Engineer: The target is general odorant-binding protein 57c-like from Myrmicinae, possibly a single domain: MKLKCYLKCFMVKSGIINENSNLDVEKVLRYLPYSIQESSRKILHQCKSIQSENTCDKAFQIAICYFKEQPDVCIIM

The starting nanobody is: QVQLQESGGGLVQAGGSLRLSCAASRSTSGFILVNWYRQPPGMQRELVATIFMARLTEYADSVKGRFTISRDRARNTVYLQMNSLKPEDTGVYYCNAGGFSRDEDDEFQYWGQGTQVTVSS

How does it sit?

Analyst: It has no reliably predicted placement. All structures and outcomes here are computed, and none comes from an assay. Numbering runs sequentially along each chain, without an antibody scheme.

Engineer: The first trial is D103->S in the binder's CDR3. Does that replacement give the target a stronger partner?

Analyst: No, a roughly equivalent one is predicted. Neither version has a dependable pose, so the start remains our baseline, the best design so far.

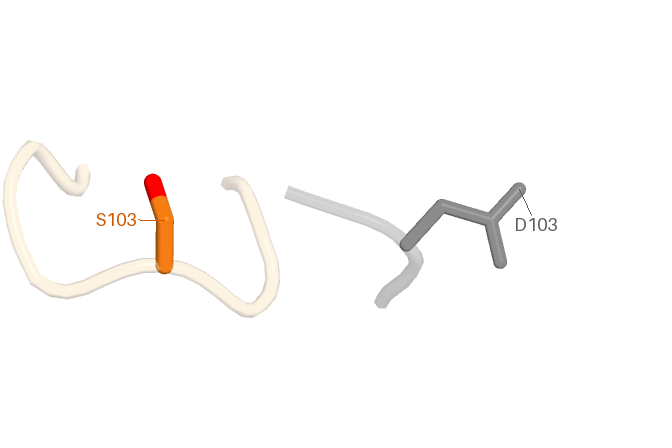
D103->S, with the old binder overlaid on the new pose, the old side chain gray and the new orange; target residues, elsewhere blue, are too distant to draw. In every panel, a dashed line is a polar contact in that particular model; the description keeps to bonds found in a majority of the models.

Engineer: What is the impact of S29->E in CDR1 with T50->V in CDR2?

Analyst: Predicted binding strength decreases. With the pose unresolved, neither replacement can be singled out, and both are dropped.

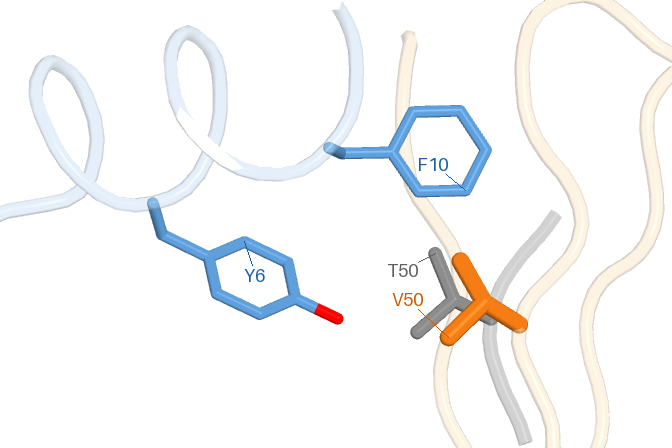
T50->V beside target Y6 and F10.

Engineer: Rate F52->Y, which adds a hydroxyl in CDR2.

Analyst: Most likely harmful, by prediction. There are no trustworthy contacts to explain why.

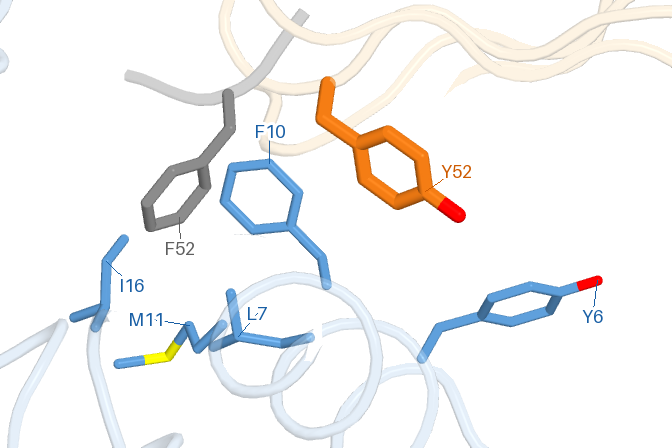
F52->Y among target Y6, L7, F10, M11 and I16.

Engineer: Is I32->L with N35->D, both in CDR1, deleterious?

Analyst: Yes, the pair is predicted to be deleterious. The placement is still uncertain, and so is the cause.

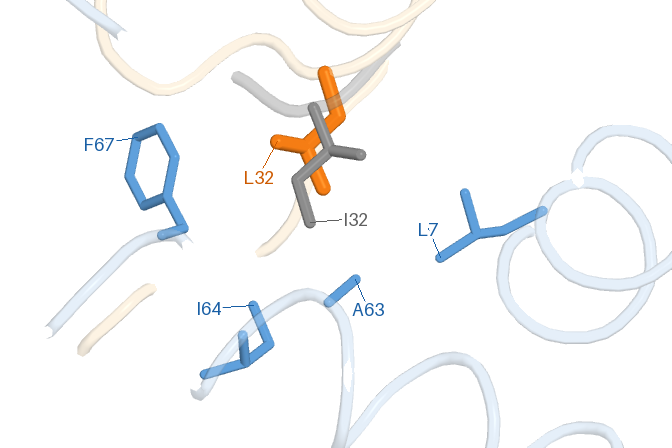
I32->L near target L7, A63, I64 and F67.

Engineer: Answer with up, down, or flat: how does A54->G in CDR2 affect binding?

Analyst: Up, as computed, making this the baseline. A credible pose appears, although G54 only grazes target I76. Losing the methyl may let the loop settle, but that slight contact explains little.

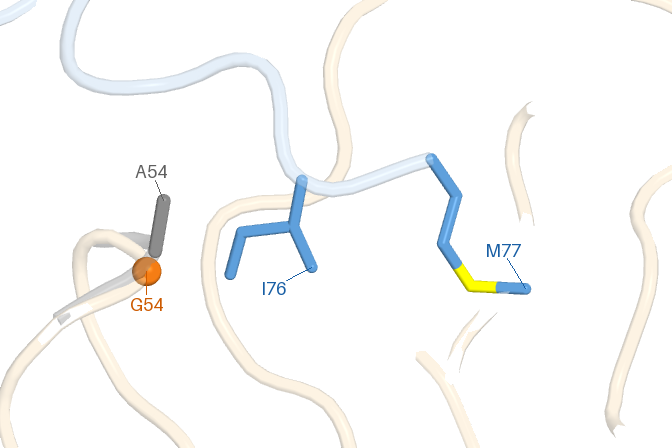
A54->G near target I76 and M77.

Engineer: Binder F52 now rests against target L7, F10, M11 and F67. Up, down, or flat after F52->Y on this baseline?

Analyst: Sharply down in the prediction, and the pose becomes uncertain again. Tyrosine loses on both backgrounds, suggesting that this hydrophobic patch cannot accommodate its hydroxyl.

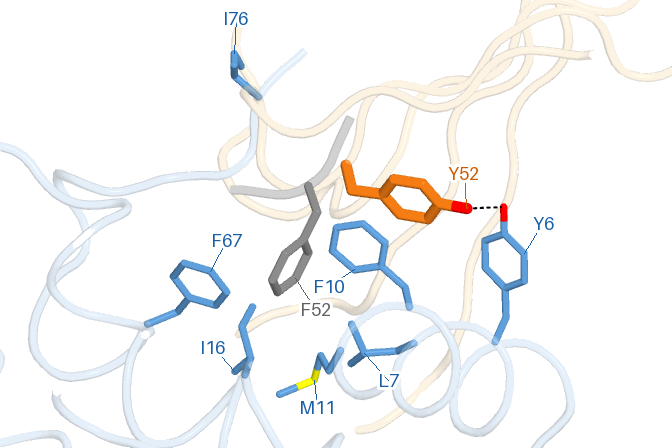
F52->Y with target residues including L7, F10, M11 and F67.

Engineer: In CDR1, F31 touches target M77 and shares a backbone hydrogen bond with target I76. Does F31->I make a stronger partner?

Analyst: Yes, a stronger one is predicted, and it joins the baseline. I31 keeps the M77 contact without that hydrogen bond. Binder M53 gains target A63, while binder C22 loses target M77 and binder E58 loses its salt bridge to target K13. The smaller side chain may allow a better fit, though the contacts give no clear explanation.

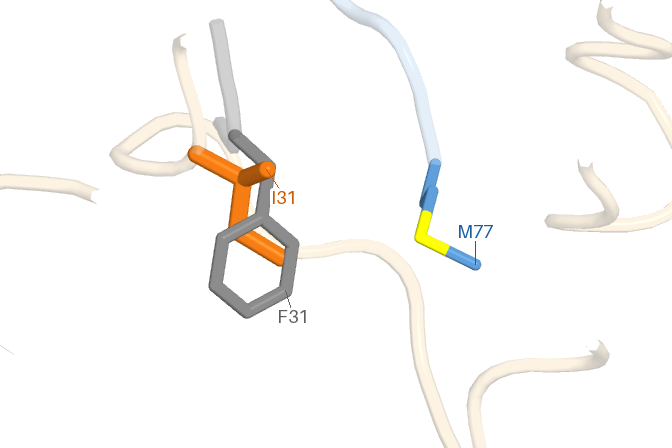
F31->I beside target M77.

Engineer: S27 in CDR1 hydrogen-bonds to target M77's backbone. E58 in CDR2 touches target F10 and K13 and hydrogen-bonds to S14. What impact does S27->R with E58->N have?

Analyst: Predicted binding strength is essentially unaffected, so the baseline stays. R27 only brushes target I75 and M77, while N58 retains F10 and K13. Both hydrogen bonds disappear, suggesting neither is essential.

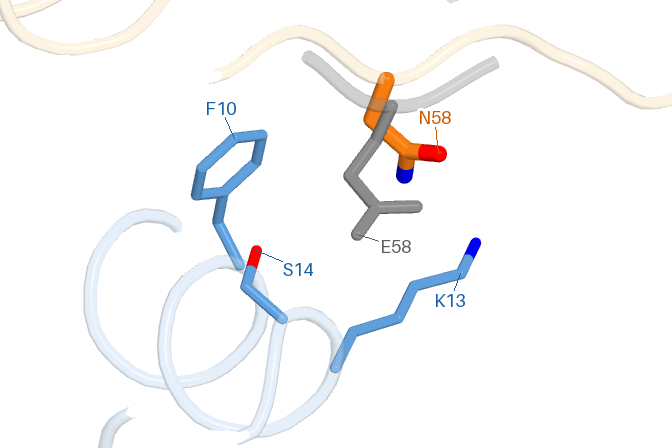
E58->N beside target F10, K13 and S14.

Engineer: F100 in CDR3 lies against the target's helical F60 and I64. Rate F100->H.

Analyst: Most likely neutral, as modelled, so it is not kept. Histidine holds both contacts, and binder I32, F52 and E107 gain target F60, A63 and K4, respectively. Another flat ring apparently suffices.

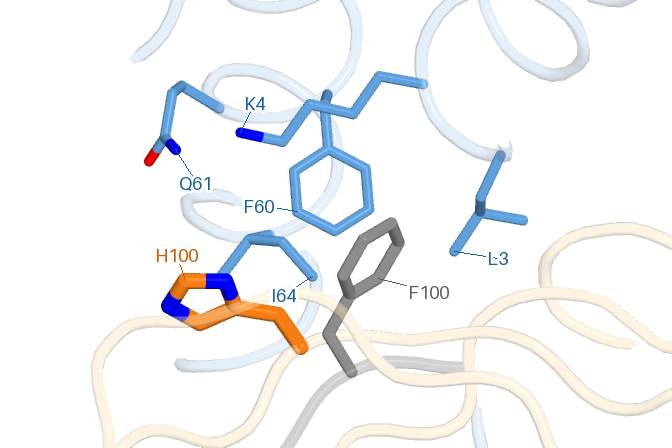
F100->H near target L3, K4, F60, Q61 and I64.

Engineer: Is F100->I, at that same patch, deleterious?

Analyst: Yes, predicted binding weakens. Isoleucine reaches target F60, A63, I64 and F67, and binder E107 gains F60, but binder M53 loses A63. Ring shape may matter more here than touching additional residues.

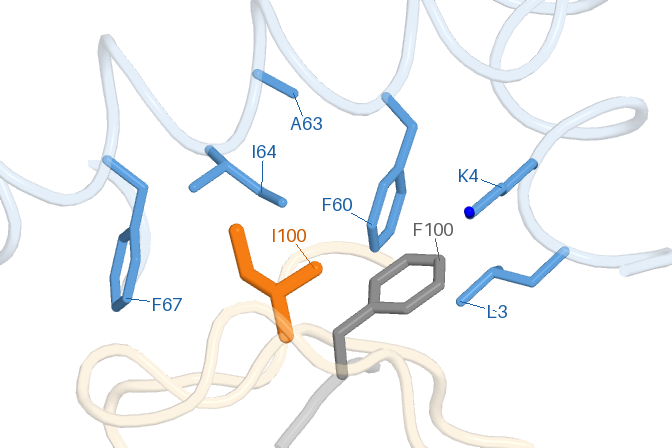
F100->I with target residues including F60, A63, I64 and F67.

Engineer: Binder T50 hydrogen-bonds to target Y6 and touches F10, while binder S27 bonds to target M77's backbone. Does S27->Y with T50->M send binding up, down, or leave it flat?

Analyst: Far down, by prediction, with no dependable pose left. Methionine may crowd the target helix, but the tyrosine could also be responsible.

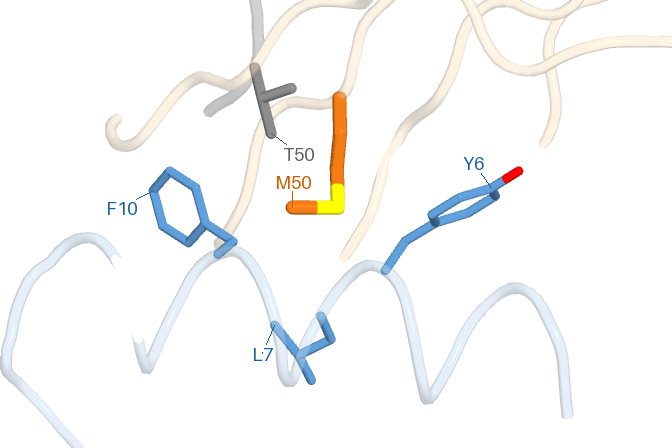
T50->M beside target Y6, L7 and F10.

Engineer: Binder G54 skims target C74 and I76, and G98 in CDR3 skims target L3. Up, down, or flat after G54->F with G98->I?

Analyst: Far up in the prediction, and both enter the baseline. F54 nestles against target I16, V28, L32 and Y66, and I98 against target L3 and Y6. Binder I31 regains its backbone bond to target I76, although binder T28 and T50 lose hydrogen bonds. Filling empty hydrophobic space probably helps, but the two contributions cannot be separated.

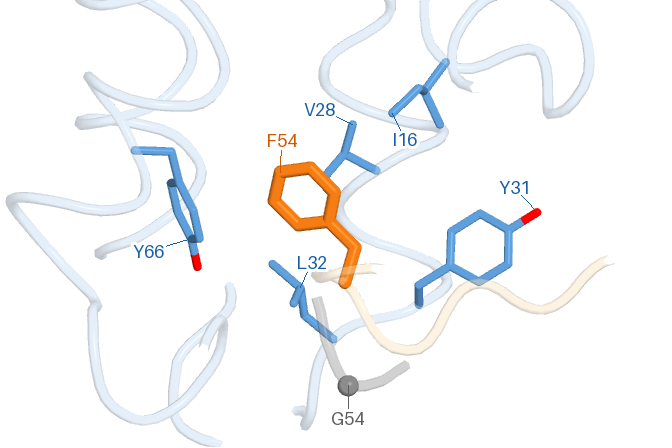
G54->F, with the old binder overlaid on the new pose, among target I16, V28, Y31, L32 and Y66.

Engineer: Binder F54 occupies that patch, while E107 in CDR3 touches target L3 and K4 and hydrogen-bonds to M1's backbone. Does F54->Y with E107->P make a stronger partner?

Analyst: Yes, a stronger one is computed, and both carry forward. Y54 meets target L32 and P33 and forms a backbone-to-backbone hydrogen bond with V73. P107 touches target L3, K4 and F60, and binder D106 gains a salt bridge to K4. Proline may steady CDR3 while tyrosine repositions CDR2, though neither is tested alone.

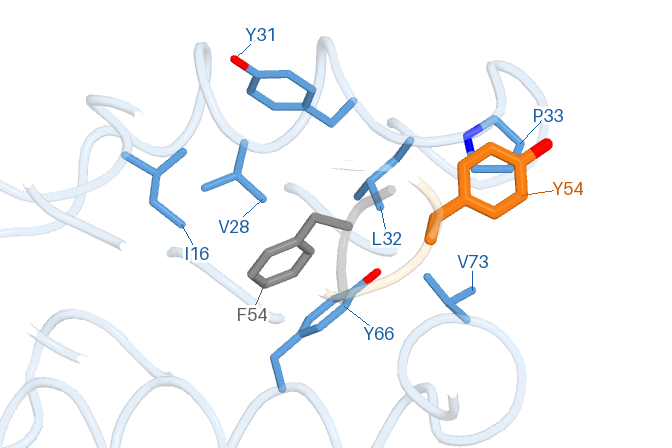
F54->Y with target residues including L32, P33, Y66 and V73.

Engineer: Binder T50 now touches just target F10. Identify the impact of T50->L.

Analyst: Predicted binding strength decreases greatly. Leucine still touches F10, but its neighbours rearrange: despite gains elsewhere, binder I51, F52 and M53 lose target I76, L7 and Y66, respectively. The extra bulk probably displaces CDR2.

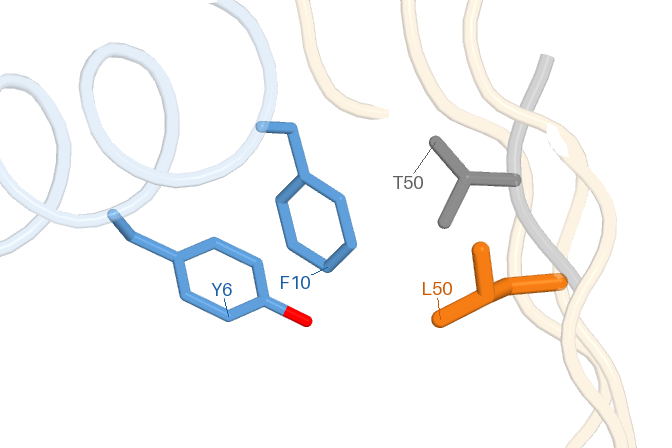
T50->L beside target Y6 and F10.

Engineer: T28 in CDR1 grazes target I75 and M77, and E104 in CDR3 has no lasting contact. Rate T28->I with E104->S.

Analyst: Most likely neutral, by prediction, so neither is kept. I28 makes a backbone hydrogen bond with target M77, and S104 remains unengaged. Binder D105 gains target I64 and a salt bridge to K68, while binder D106 loses its bridge to target K4. These changes may cancel.

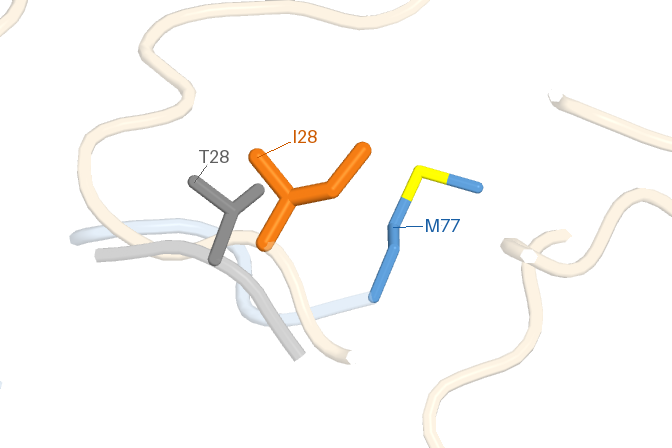
T28->I beside target M77.

Engineer: Binder Y54 engages target L32, P33 and V73, and binder E58 touches target F10 and S14. Is Y54->G with E58->I deleterious?

Analyst: Yes, severely so in the prediction. G54 has no steady contact, I58 touches target F10 and K13, and the pose shifts, separating binder V34 and I51 from target I76. Removing the ring plausibly removes an anchor, although I58 may contribute. Glycine's earlier advantage is only over alanine, on a different background.

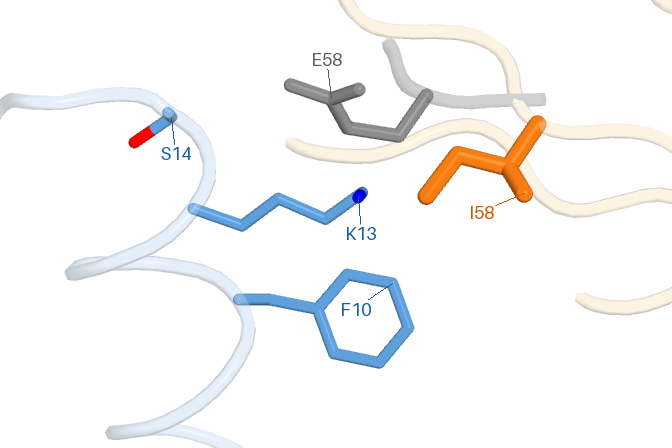
E58->I beside target F10, K13 and S14.

Engineer: Which design is best overall?

Analyst: The one carrying F31->I, A54->Y, G98->I and E107->P, with a confidently modelled interface and far better predicted binding than the start: QVQLQESGGGLVQAGGSLRLSCAASRSTSGIILVNWYRQPPGMQRELVATIFMYRLTEYADSVKGRFTISRDRARNTVYLQMNSLKPEDTGVYYCNAIGFSRDEDDPFQYWGQGTQVTVSS

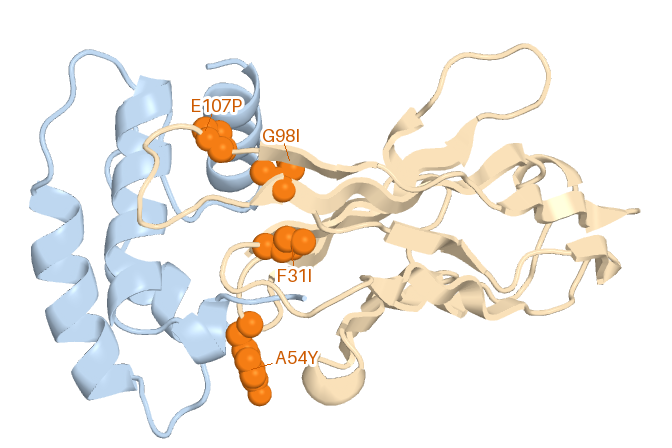
The final complex, with the target pale blue, the binder pale orange and side chains differing from the start as orange spheres.

Engineer: What does this target want from a binder?

Analyst: The predictions favor broad, closely fitted hydrophobic contact. In CDR2, that means phenylalanine at 52 against target L7 and F10, an aromatic at 54 near target L32, and compact threonine at 50 beside target F10. In CDR1, they favor isoleucine at 31 against target M77.

In CDR3, they favor a flat ring at 100 against target F60 and I64. Isoleucine at 98 by target Y6 and proline at 107 by target L3, K4 and F60 also fit, though each is supported only as part of a pair.

They discourage a hydroxyl on the ring at 52, bulk at 50, isoleucine at 100 and, probably, stripping the ring from 54. Trading peripheral hydrogen bonds or salt bridges appears to make little predicted difference.